# A nanobody against an Arm DNA-binding domain-containing protein

The surface this nanobody covers is mostly helical, with hydrophobic side chains set among polar and charged ones. It belongs to an Arm DNA-binding domain-containing protein from Tenacibaculum sp. SZ-18, and the sequence used may be just one domain.

Target: MLKSIEISKAMSLCINNGVRIYPVTSMGKYVKIQVNNNGRKHTYPEELHRTKDINKSIIEKYKYYSNKILKQFEFHETITNYKK

Starting nanobody: QVQLVESGGGLVQAGGSLRLSCAASGNIGSLARMGWYRQTPGSQRELVATILYIVGSFAGNTNYVDSVKGRFTISGDNAKNTVYLQMSSLKPEDTAVYYCNLKTLNKVRKKRYNYWGQGTQVTVSS

All structures and changes in binding described here are computed predictions, not measurements. Numbering runs sequentially along each chain, without an antibody scheme. Each candidate is compared with the working design, the best so far, which is initially the starting nanobody.

## A32G and S57T

Together, A32G and S57T leave predicted binding about level and are not kept. In CDR1, glycine grazes target Phe73 as alanine does. In CDR2, threonine preserves serine's hydrogen bond to target Lys9 and also rests against that residue. Both changes are modest, and the contacts largely survive.

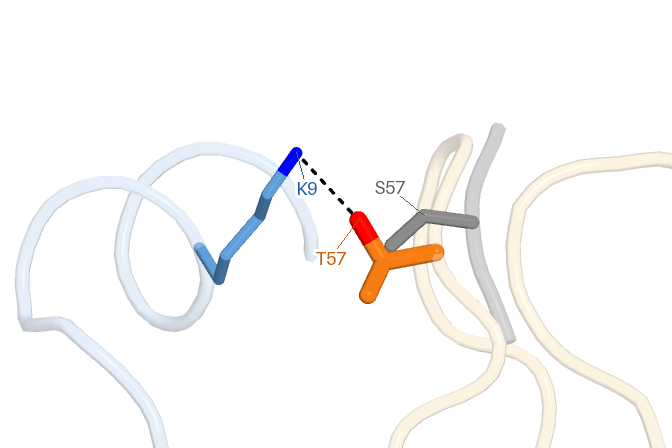
S57T beside target Lys9, with the old side chain gray, the new one orange and target residues blue. Throughout, dashed lines are the polar contacts of just the one model drawn; the text goes by what most predictions agree on, which may be fewer bonds.

## S30R

S30R brings a predicted loss and is dropped. Ser30 in CDR1 lies against target Asn16, whereas the arginine candidate cannot be placed reliably. A long, charged side chain may be too much for this spot.

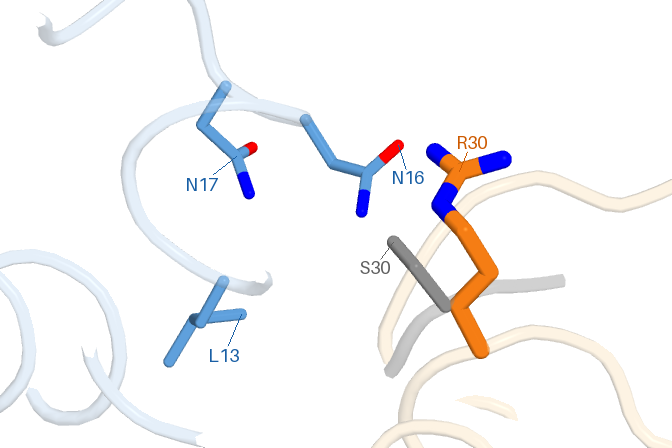
S30R with target Leu13, Asn16 and Asn17.

## R112G

With R112G, predicted binding is essentially unchanged, so the working design stays. Arg112 in CDR3 hydrogen-bonds to the backbone of target Gln72 and Phe73 and leans on Phe73 and His76. Glycine only brushes His76, though binder Leu105 now reaches it. The arginine's contacts appear dispensable.

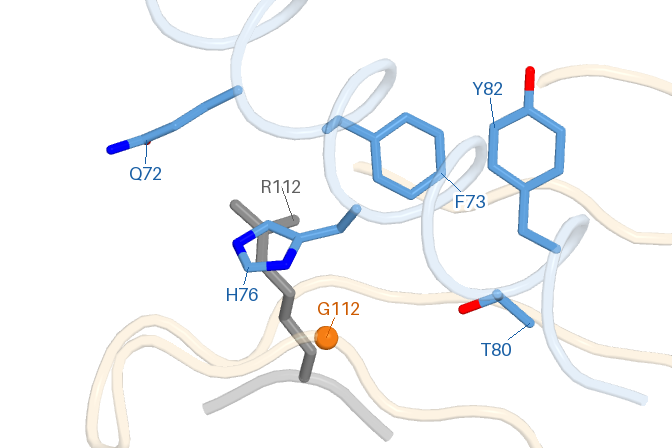
R112G with target Gln72, Phe73 and His76.

## V55A and K110G

Pairing V55A with K110G gives a predicted loss, and neither is retained. Val55 in CDR2 covers target Ser12 and Leu13 and makes a backbone hydrogen bond to Lys9, while Lys110 in CDR3 hardly meets target Asn38. The candidate has no dependable pose. Trimming the valine is the likelier cause, but the changes are not tested separately.

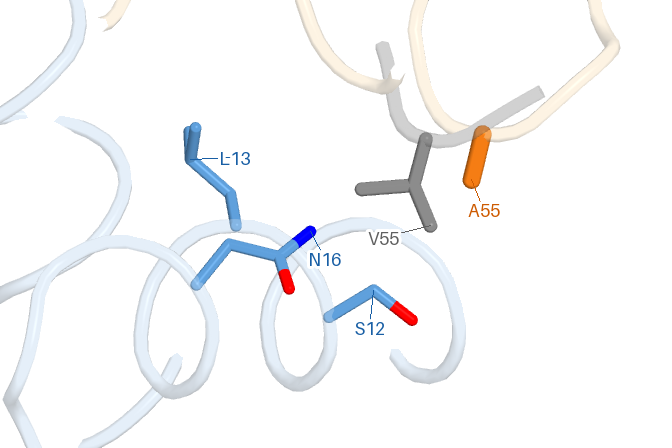
V55A with target Ser12, Leu13 and Asn16.

## Y113D

Y113D yields a predicted gain and enters the working design. Neither tyrosine nor aspartate at this CDR3 position holds a steady target contact here. The pose shifts, with binder Arg33 settling against target Glu74 and binder Lys107 leaving its packing with target Asn16. The contacts do not explain the gain.

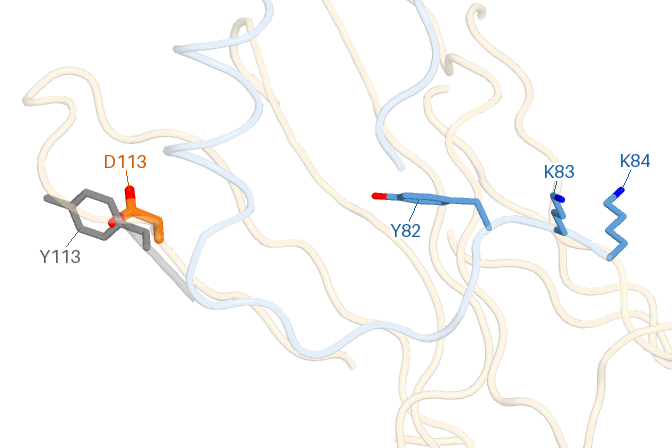
Y113D with target Tyr82, Lys83 and Lys84.

## L31Q

A large predicted loss follows L31Q, which is discarded. Leu31 in CDR1 sits among target Leu13, Leu70 and Phe73, and with glutamine no convincing complex emerges. This hydrophobic cluster probably offers a polar amide little to replace the water it must shed.

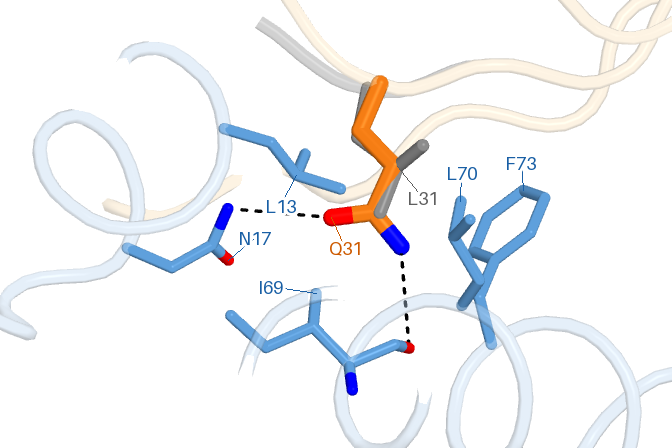
L31Q with target Leu13, Leu70 and Phe73.

## I54T

I54T registers a predicted loss, so isoleucine stays. Ile54 in CDR2 rests on target Ile5 and Leu13. Threonine only skims target Ile5, Lys9 and Leu70, and the pose moves. Being smaller and more polar, it presumably covers this greasy patch less well.

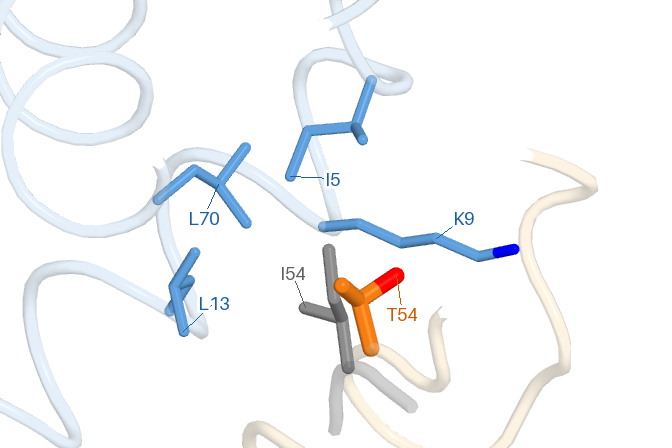
I54T with target Ile5, Lys9, Leu13 and Leu70.

## R33L

For R33L the predicted loss is large, and the change is rejected. Arg33 in CDR1 lies along target Phe73 and Glu74, forming a salt bridge with the latter. Leucine leaves the binding mode uncertain. It could supply hydrophobic contact but cannot pair with a carboxylate, which suggests that the charge matters.

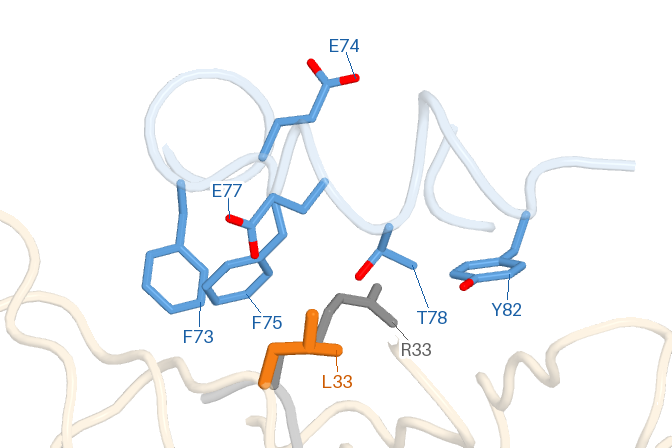
R33L with target Phe73, Glu74 and Glu77.

## K103L

K103L produces a predicted gain and is carried forward. Lys103 in CDR3 forms a salt bridge with target Glu77. Leucine gives that up but spreads across target Phe73, His76 and Glu77. As the pose shifts, binder Arg33 takes over the Glu77 salt bridge and framework Tyr37 meets target Asn81. The likely benefit is broader nonpolar packing while the glutamate still has a partner.

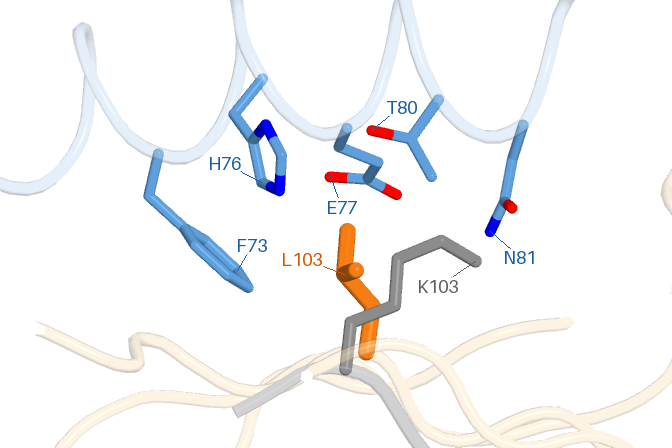
K103L with target Phe73, His76 and Glu77.

## N101S

The N101S candidate shows a predicted loss and is set aside. Asn101 in CDR3 hydrogen-bonds to target Asn81, while serine finds no lasting contact, probably because it is too short. The bond from binder Asn114 to Asn81 also disappears, so these polar contacts may support each other.

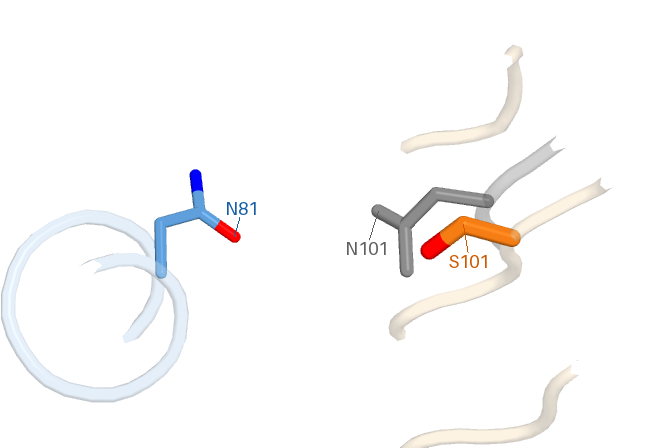
N101S beside target Asn81.

## L105F

L105F earns a predicted gain and joins the working design. Leucine at this CDR3 position contacts target Phe73, and phenylalanine extends that to Gln72 and His76. Nearby, binder Lys107 gains hydrogen bonds to target Asn17 and Gln72, and binder Leu103 reaches target Thr80. A flat aromatic ring seems to suit this helix face and may help seat the loop.

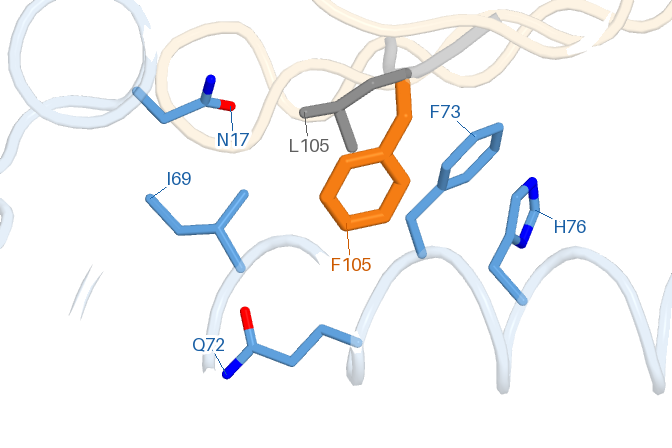
L105F with target Gln72, Phe73 and His76.

## K107L and R112K

Combined, K107L and R112K give a predicted gain, and both are kept. Leu107 loses lysine's hydrogen bond to target Gln72 but retains the backbone bond to Asn17 and the packing against both. Lys112 gives up arginine's contact with target His76.

Elsewhere, binder Asp113 now hydrogen-bonds to His76, binder Asn106 bonds to the backbone of target Asn16, and framework Leu47 meets target Tyr82. CDR3 may be settling more favorably, but neither change can be credited alone.

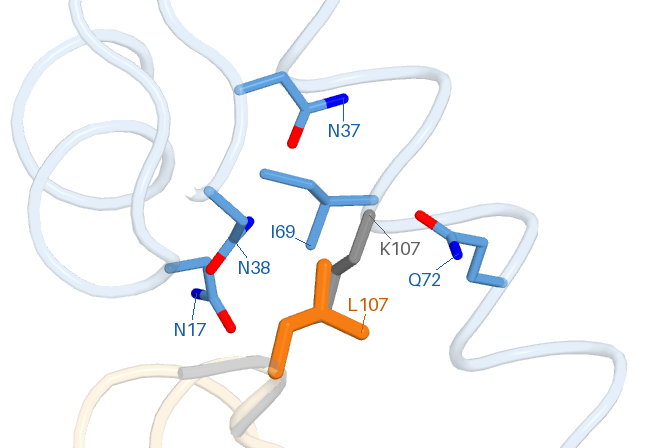
K107L with target Asn17, Ile69 and Gln72.

## F105W

F105W results in a predicted loss, leaving phenylalanine in place. Tryptophan touches the same target residues, Gln72, Phe73 and His76. However, binder Asn106 and Asp113 lose their hydrogen bonds, and binder Leu107 comes away from Gln72. The larger ring may displace its neighbors.

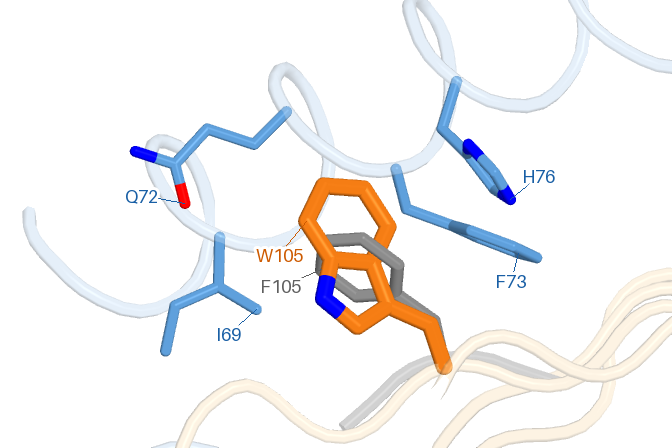
F105W with target Gln72, Phe73 and His76.

## L31V

L31V incurs a large predicted loss and goes no further. Valine keeps leucine's contact with target Phe73 but no longer reaches Leu13 or Leu70, and more distant contacts with target Asn81 and Tyr82 are lost too. Taken with the glutamine result, this suggests the site needs both hydrophobicity and reach.

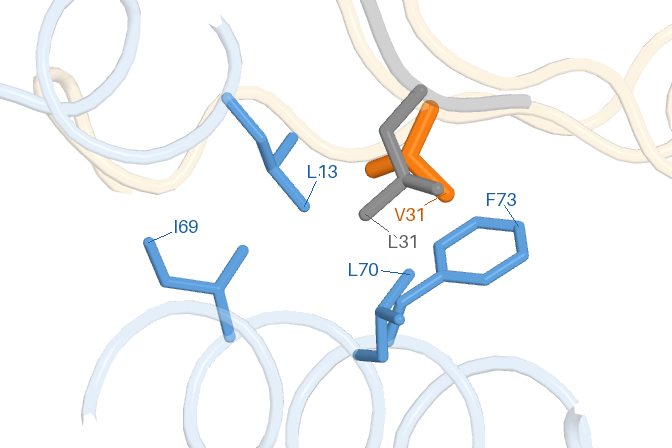
L31V with target Leu13, Leu70 and Phe73.

## S30T

S30T makes no appreciable difference to predicted binding, and serine remains. Threonine lies against target Asn16 just as serine does, although binder Val55 loses its backbone bond to target Lys9. The position seems to accept an extra methyl group more readily than arginine's bulk and charge.

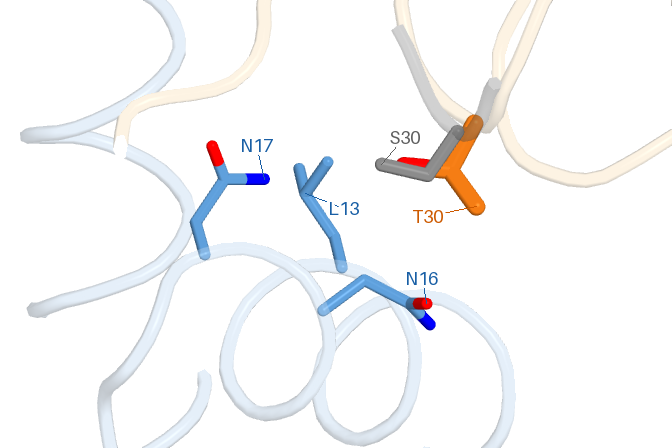
S30T with target Leu13, Asn16 and Asn17.

## F105W and V108D

F105W together with V108D leads to a large predicted loss, and the pair is dropped. Trp105 keeps the ring's contacts and adds a hydrogen bond to target Asn17, but binder Asn106 and Leu107 again lose contacts. Val108 in CDR3 rests on Asn17, whereas aspartate makes no stable contact. Since F105W alone costs less, replacing valine with a charged residue probably adds to the damage.

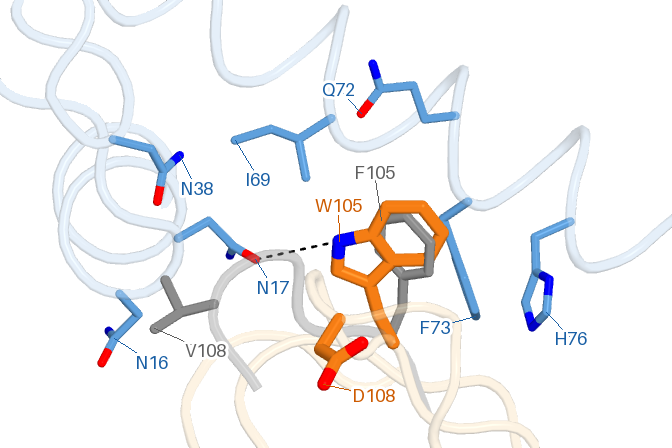
F105W and V108D with target Asn17, Gln72, Phe73 and His76.

## A32D

With A32D comes a large predicted loss, so alanine is retained. Ala32 only grazes target Phe73, yet the aspartate candidate has no trustworthy pose. Given that glycine is tolerated alongside S57T, the trouble is probably added bulk or charge between binder Leu31 and Arg33.

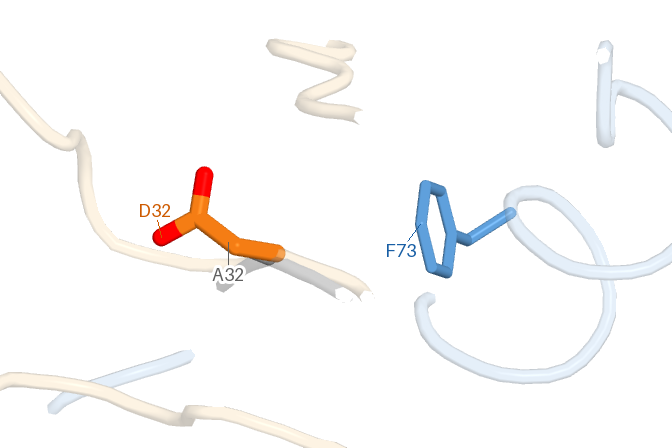
A32D beside target Phe73.

## L103W

The outcome of L103W is a predicted loss, and leucine stays. Both side chains contact target Phe73, His76, Glu77 and Thr80. With tryptophan, binder Lys112 gains a hydrogen bond to Thr80, but binder Tyr37 and Asn101 lose hold of target Asn81, and binder Ile54 leaves target Ile5. The extra bulk may unsettle the wider interface.

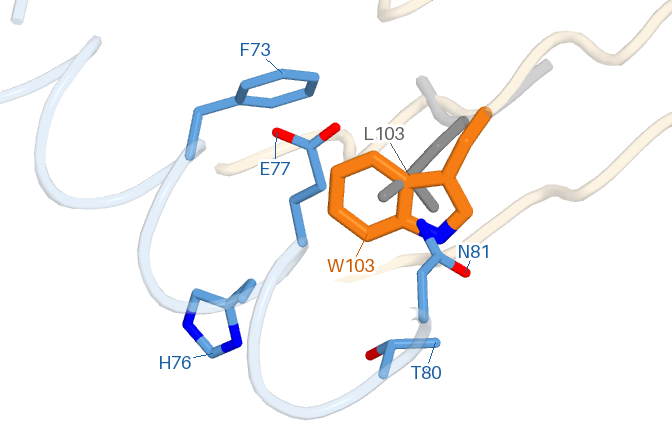
L103W with target Phe73, His76, Glu77, Thr80 and Asn81.

## S30G and L31Q

S30G combined with L31Q gives a large predicted loss and is not adopted. Ser30 normally meets target Asn16, and Leu31 the cluster of target Leu13, Leu70 and Phe73, but this candidate cannot be positioned with confidence. L31Q alone gives a large loss in an earlier working design, so little can be concluded about glycine.

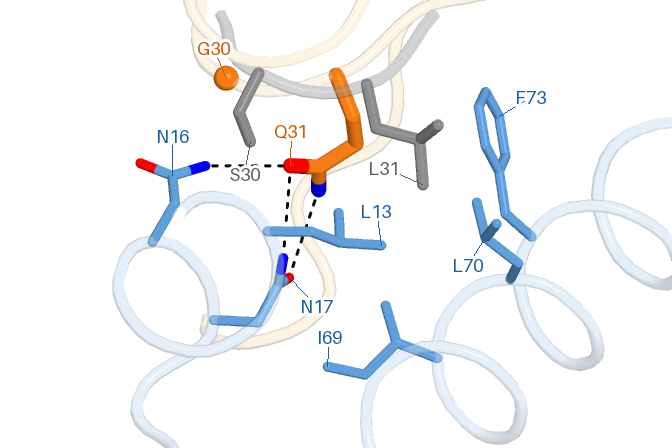
S30G and L31Q with target Leu13, Asn16, Leu70 and Phe73.

## The resulting design

The best design overall carries K103L, L105F, K107L, R112K and Y113D, all in CDR3. It shows a large predicted gain over the starting nanobody, and its interface is modelled with confidence.

Final nanobody: QVQLVESGGGLVQAGGSLRLSCAASGNIGSLARMGWYRQTPGSQRELVATILYIVGSFAGNTNYVDSVKGRFTISGDNAKNTVYLQMSSLKPEDTAVYYCNLLTFNLVRKKKDNYWGQGTQVTVSS

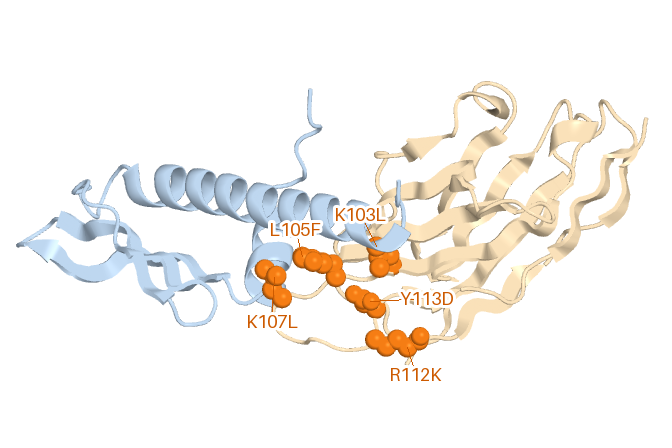
The whole final complex, with the target pale blue, the binder pale orange and side chains that differ from the start as orange spheres.

## What this target wants

The predictions favor well-fitted hydrophobic side chains around target Phe73. Binder position 31 does best with leucine, which spans target Leu13, Leu70 and Phe73. Leucine at 103 and phenylalanine at 105 cover the helix face from target Gln72 to Thr80. In CDR2, Ile54 and probably Val55 are worth preserving against the patch around target Ile5 and Leu13.

Around this core, the models favor arginine at binder position 33 for the target's Glu74 or Glu77, and asparagine at 101 for target Asn81. Binder Leu107 and Val108 lie against target Asn17, though the support for leucine comes only with R112K. Aspartate is preferred to tyrosine at 113, for unclear reasons, while 112 appears tolerant.

The predictions argue against shortening or polar substitution at binder positions 31 and 54, removing the charge at 33, and shortening 101. They also disfavor tryptophan at 103 or 105, arginine at 30, and aspartate at 32 and probably 108, with small side chains looking safest at 30 and 32.